Tuning a minibinder against an actinomycete alpha/beta hydrolase

The starting design is a 63-residue minibinder that lays helices 1 and 3 against an alpha/beta hydrolase family protein from Actinomycetes. All structures and binding changes here come from computation, with no lab measurements.

Target: MSTYVLVPGACHGGWWYDPIAAELRAEGHTVHAVTLTGLGPQESGAGVNLDTHIDDVVRLLESEDLNDVVLCGHSYAGMVITGVADRAPERIATLLHVDAFAPENGDSAWSLTDGFWHDWYAGGAGRDGFAFVPLPVHEERAVPHPLGTVVQELRLTGAHLRVPRREYVYCAGFENSPFTPTYERLKDDPSWHVRALPVGHDLVQEAFDDFREILLDAARETSRA

Starting binder: MKESLIRLLRALLARIEESGDEELAEKAREALEEIEESDEDVDPEAVVKLIAKLWEAYAESQR

The binder's M1 rests on target W110 and H118. Along helix 1, S4, L5, L8 and A11 cover target W110, A122, G129 and L147, while R15 hydrogen bonds to the backbone of target D128. On helix 3, V48 and A52 meet target V151, W55 lies against target F130, L147 and G148, and E56 forms a salt bridge with target R155. Binder Y58 and A59 cover the target loop around G47. Each variant is built on the baseline, meaning the best design so far.

1. According to the prediction, E to I at position 45 makes the binder worse at holding the target. This helix 3 glutamate only grazes target W110, and the variant cannot be placed reliably, so contacts don't explain the loss.

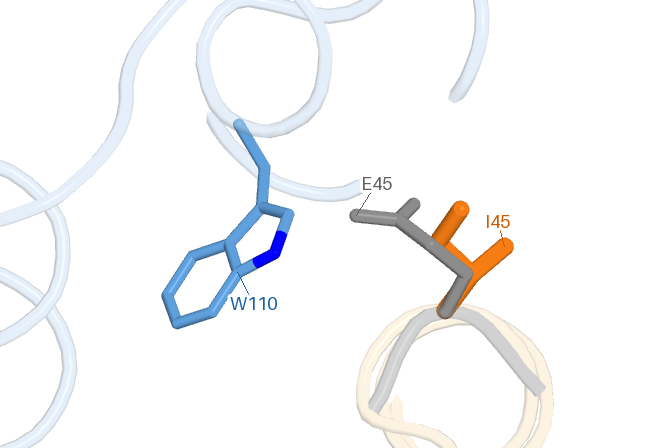
E to I at position 45 near target W110, with the old side chain gray, the new one orange and target residues blue. Each close-up shows one of several predicted models, with close polar atoms joined by dashes; the text goes by what most predictions agree on, which may be fewer bonds.

2. Versus the baseline, the variant with W to I at position 55 is predicted to be a far stronger binder. Isoleucine gives up a hydrogen bond to the backbone of target V48 but still meets target F130, L147 and G148. The smaller side chain may let helix 1 settle closer: binder L8 and L12 now reach target G129, and R15 gains a salt bridge with target D128. Binder E56 also escapes the like charge of target D51. This becomes the baseline.

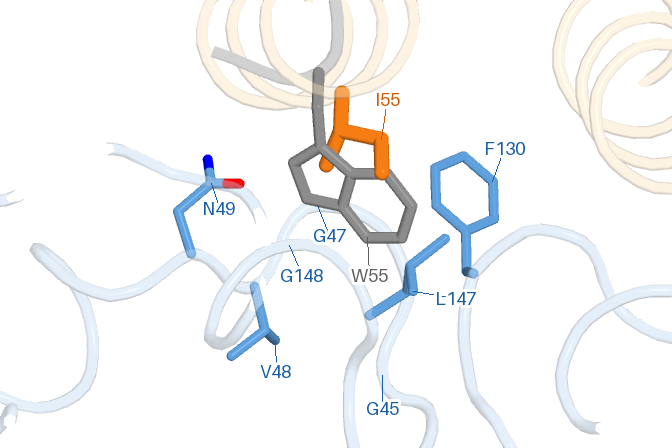
W to I at position 55, with target V48, F130, L147 and G148.

3. With R to Y at position 15, Y to W at 58 and A to T at 59, we'd expect much weaker binding. Threonine adds a hydrogen bond to the backbone of target G47, but tryptophan loses target A46, and tyrosine forfeits arginine's salt bridge and hydrogen bond to target D128. Losing that charge pair is one plausible cause.

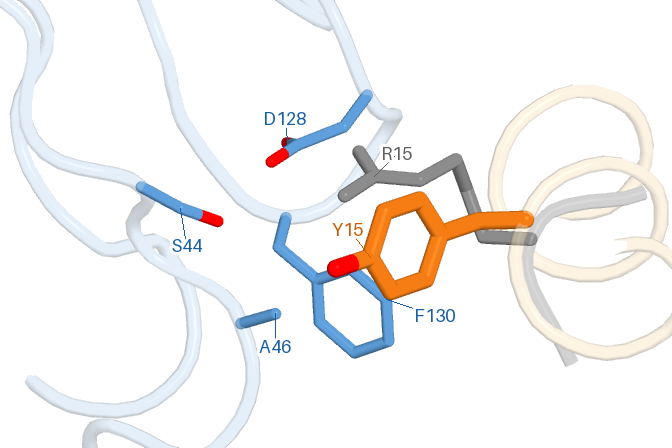
R to Y at position 15, with target A46, D128 and F130.

4. The variant with E to T at position 56 is a weaker predicted binder than the baseline. Glutamate leans on target Q152, which the shorter threonine only skims, so reach may matter here. Binder R15 also loses its backbone hydrogen bond to target D128.

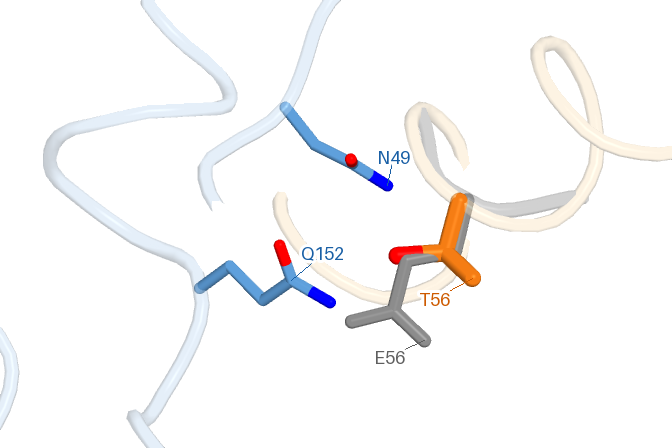
E to T at position 56, with target N49 and Q152.

5. In the prediction, L to V at position 12, I to L at 55 and Y to S at 58 make the binder much worse at holding on. Valine loses target F130, leucine loses target G148, and serine lets go of target A46 and G47. Thinner hydrophobic coverage probably hurts, though no single mutation can be blamed.

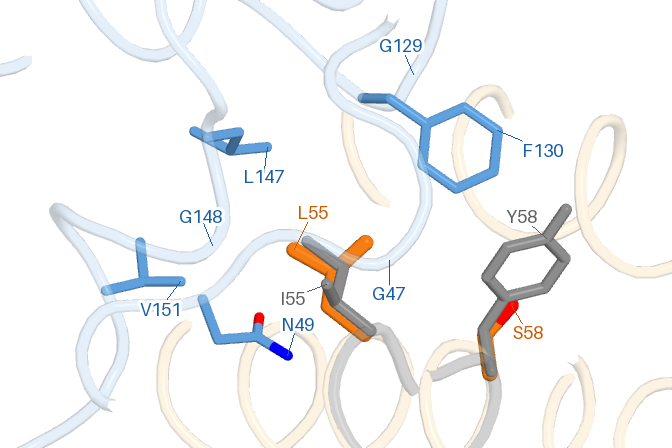
I to L at position 55 and Y to S at 58, with target G47, F130 and G148.

6. Against the baseline, M to Y at position 1 gives the weaker modelled binder. The terminal methionine lies along target W110, H118 and D119, while tyrosine hardly engages them. A flexible chain may follow this surface better than a rigid ring.

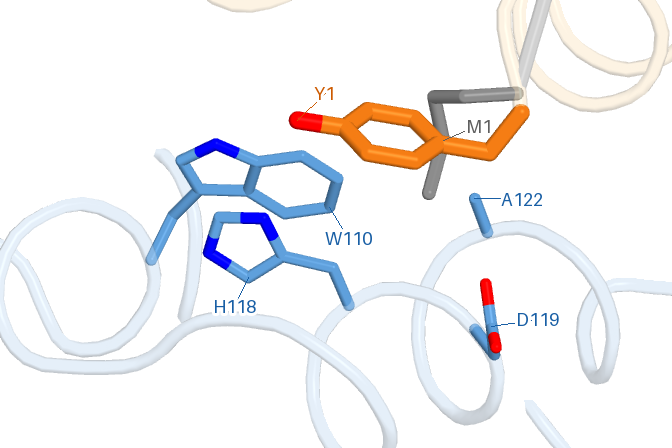
M to Y at position 1, with target W110, H118 and D119.

7. For E to N at position 45, E to H at 56 and Y to S at 58, we'd expect binding far below the baseline's. Asparagine keeps the hydrogen bond that E45 now makes to target W110. Histidine leaves target Q152 and serine has no lasting contact, making those mutations the likelier culprits.

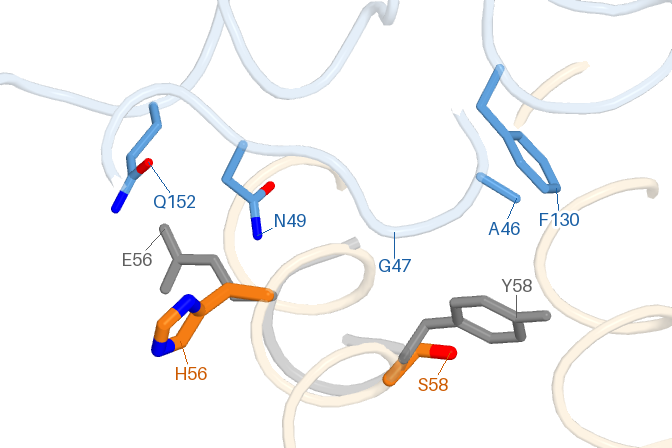
Y to S at position 58 and E to H at 56, with target A46, G47, F130 and Q152.

8. The variant with L to M at position 8, E to D at 45 and E to I at 56 is a much weaker computed binder. Aspartate retains target W110 and isoleucine retains target Q152. The clearest change is on helix 1, where methionine trades target A125 and G129 for A122.

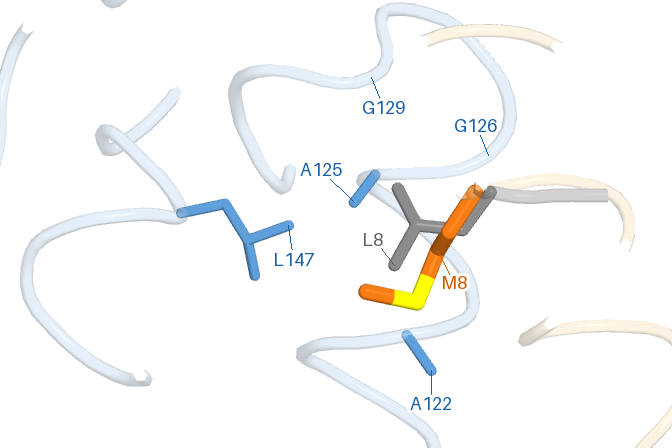
L to M at position 8, with target A122, A125, G129 and L147.

9. By the prediction, L to I at position 8, A to G at 11 and R to V at 15 loosen the binder's hold. Isoleucine shifts from target A125 and G129 to A122, glycine drops alanine's faint contacts, and valine cannot pair with target D128. Glycine may also destabilize helix 1. A salt bridge regained between binder E56 and target R155 apparently doesn't compensate.

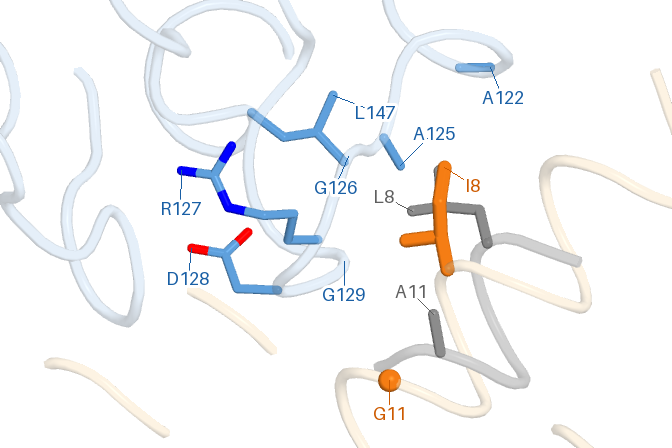
L to I at position 8 and A to G at 11, with target A122, A125, D128 and G129.

10. Next to the baseline, the variant with L to H at position 8, R to V at 15 and E to S at 56 is predicted to be far weaker. Histidine hydrogen bonds to the target backbone at A122 and G129, and serine to target N49, but valine loses target D128. The new bonds may not repay that loss and the cost of burying a polar ring.

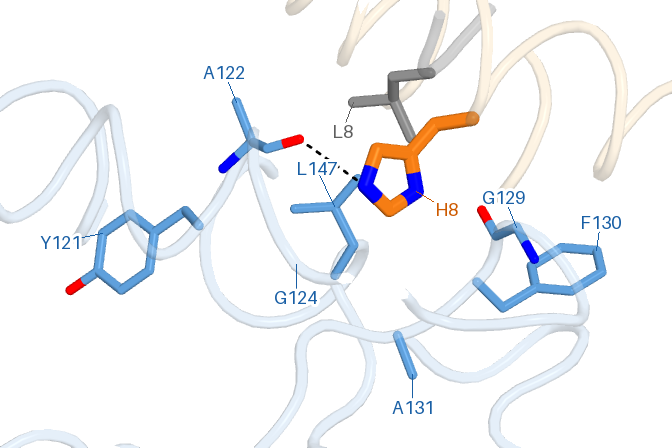
L to H at position 8, with target A122, G129 and L147.

11. For L to F at position 8, we'd expect much weaker binding. The ring leaves target A125 and reaches target F130, while binder I55 loses F130 and binder L12 loses target G129. The extra bulk seems to crowd out its neighbors.

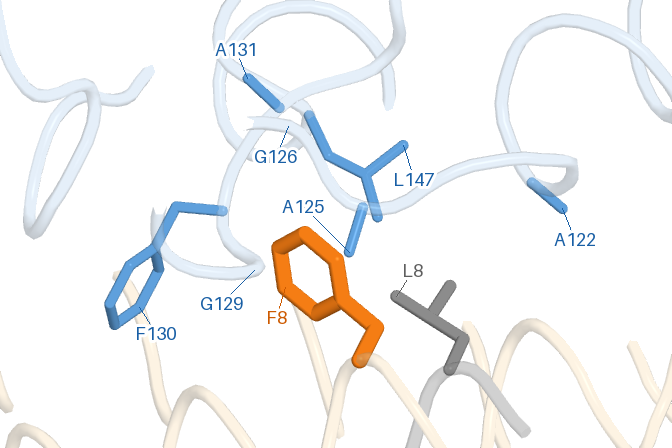
L to F at position 8, with target A125, G129, F130 and L147.

12. The variant with S to K at position 4, P to A at 44 and V to M at 48 is a stronger predicted binder. Where serine only brushes target A122 and G123, lysine lies against them and forms a salt bridge with target D119. On helix 3, alanine comes lightly against target W110, and methionine adds target A122 to valine's contacts with W110 and V151. Longer reach plausibly helps, but the effects aren't separated. All three mutations enter the baseline.

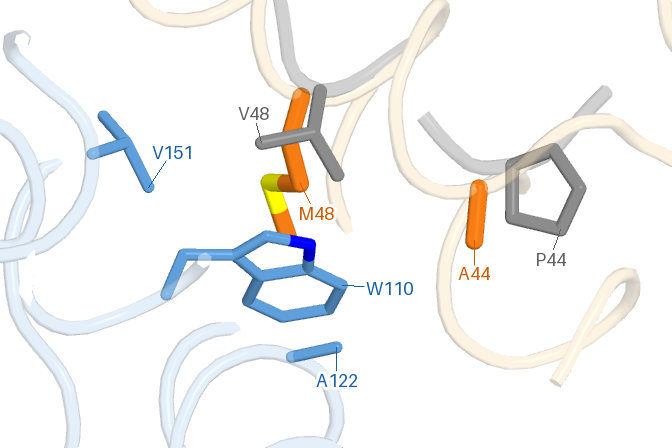
V to M at position 48 and P to A at 44, with target W110, A122 and V151.

13. According to the prediction, D to N at position 21 leaves the binder's hold about the same. Neither side chain makes a lasting target contact from this loop, and the baseline keeps aspartate.

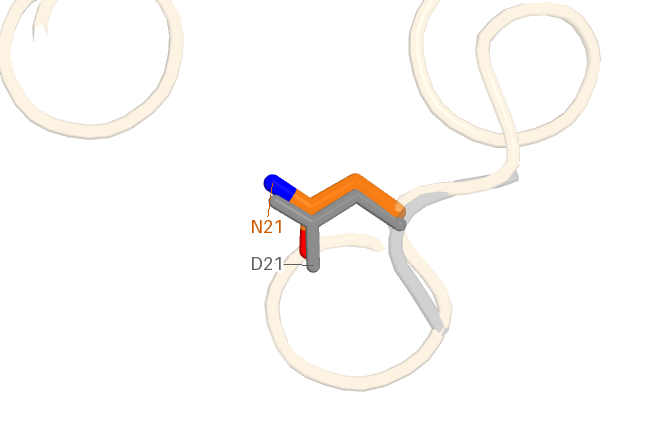
D to N at position 21, with no target residue near enough to draw.

14. Versus the baseline, L to M at position 8, E to T at 45 and I to L at 55 give a far weaker modelled binder. Threonine preserves the hydrogen bond to target W110, but methionine loses target A125 and G129, and leucine loses target G47 and G148. Leucine and isoleucine are the same size, so branching may matter at 55.

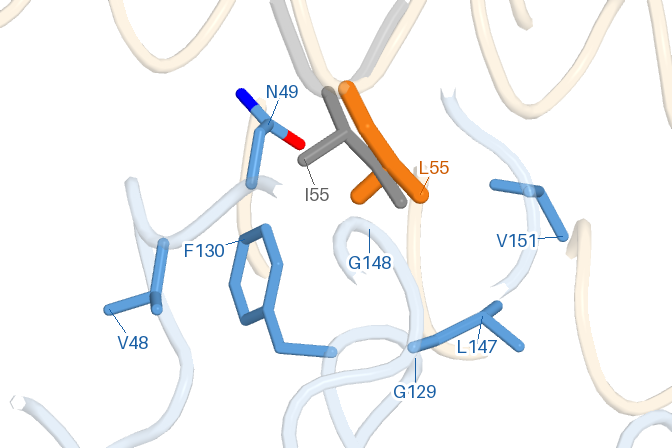
I to L at position 55, with target F130, L147 and G148.

15. With L to Q at position 12, we'd expect binding to fall sharply. Glutamine replaces leucine's packing against target G129 and F130 with a hydrogen bond to the G129 backbone, and binder R15 loses its salt bridge. This patch appears to prefer nonpolar cover.

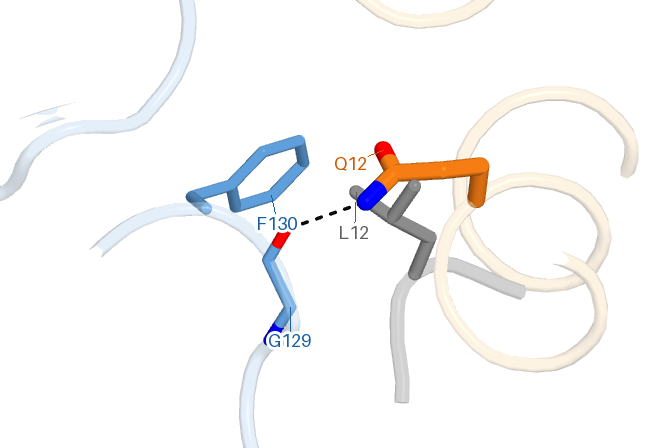
L to Q at position 12, with target G129 and F130.

16. The variant with K to R at position 4, L to Y at 5 and I to A at 55 is a much weaker computed binder. Arginine keeps the charge but misses the salt bridge to target D119, and alanine retains only target F130. Tyrosine sits more firmly on target A122, but binder M1 loses target W110 and H118.

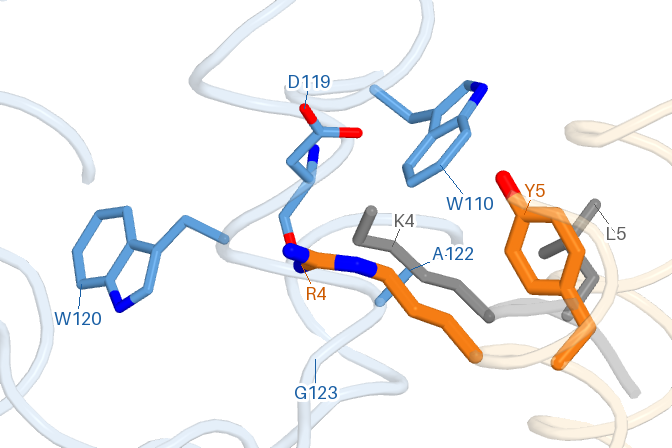
K to R at position 4 and L to Y at 5, with target W110, D119 and A122.

17. In the prediction, L to M at position 8 alone makes the binder far worse at holding the target. Methionine keeps target A125 and L147 but swaps G129 for A122. Shape seems to count beyond hydrophobicity, and this mutation could account for much of the loss in variants 8 and 14.

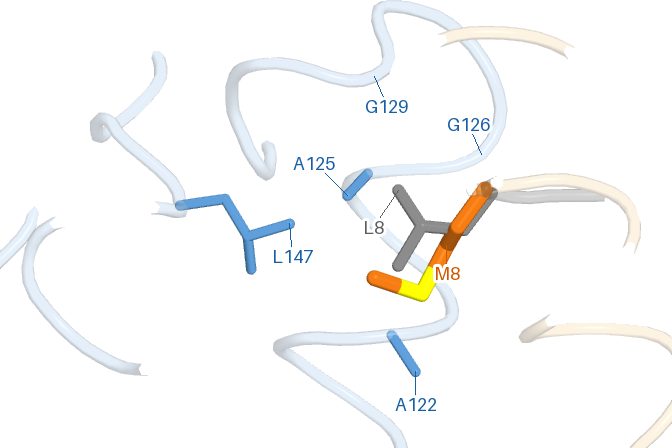
L to M at position 8, with target A122, A125, G129 and L147.

18. Compared with the baseline, K to Y at position 4, R to V at 15 and A to G at 59 give a far weaker predicted binder. Tyrosine and valine keep their predecessors' packing partners but lose the salt bridges to target D119 and D128, and glycine scarcely reaches target G47. The missing charges are a likely contributor.

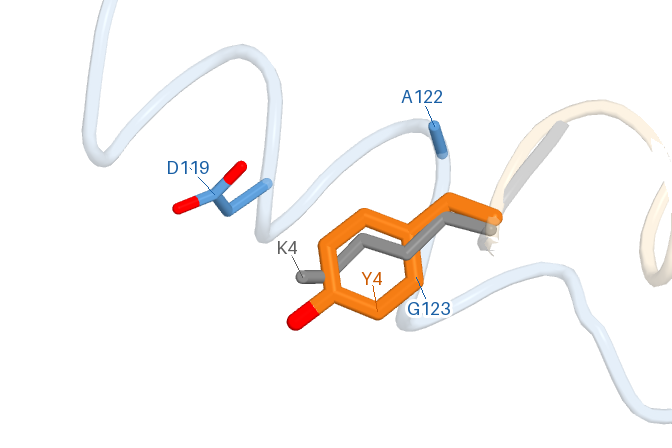
K to Y at position 4, with target D119, A122 and G123.

The best design is variant 12, which carries K4, A44, M48 and I55. Its interface is confidently modelled, and it is predicted to bind far better than the start.

Final binder: MKEKLIRLLRALLARIEESGDEELAEKAREALEEIEESDEDVDAEAVMKLIAKLIEAYAESQR

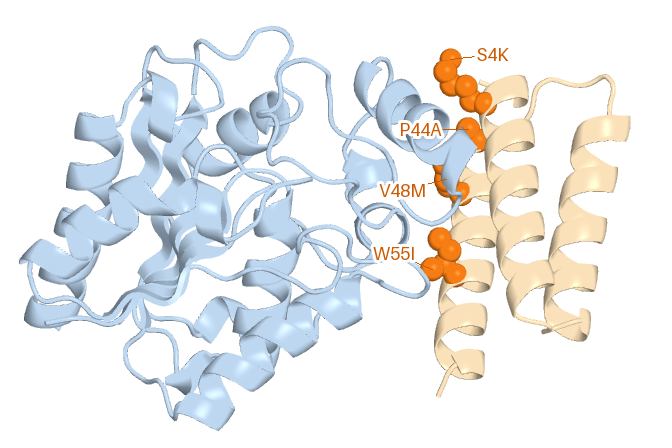
The final complex, with the target pale blue, the binder pale orange and side chains that differ from the start as orange spheres.

For this target, the predictions favor closely fitted aliphatic side chains over its G129, F130, L147 and G148. Single mutations support leucine at binder positions 8 and 12 and isoleucine at 55. They also favor methionine at 1, beside target W110 and H118, and glutamate at 45 and 56, which end up hydrogen bonded to target W110 and Q152.

With less certainty, since the mutations come in groups, they favor positive K4 and R15 opposite target D119 and D128, a long nonpolar M48 across target W110, A122 and V151, and aromatic Y58 with small A59 over target G47.

The predictions argue against aromatic bulk at binder positions 8 and 55, methionine at 8, shrinking 55 or 58, and trading snug nonpolar packing for an extra hydrogen bond.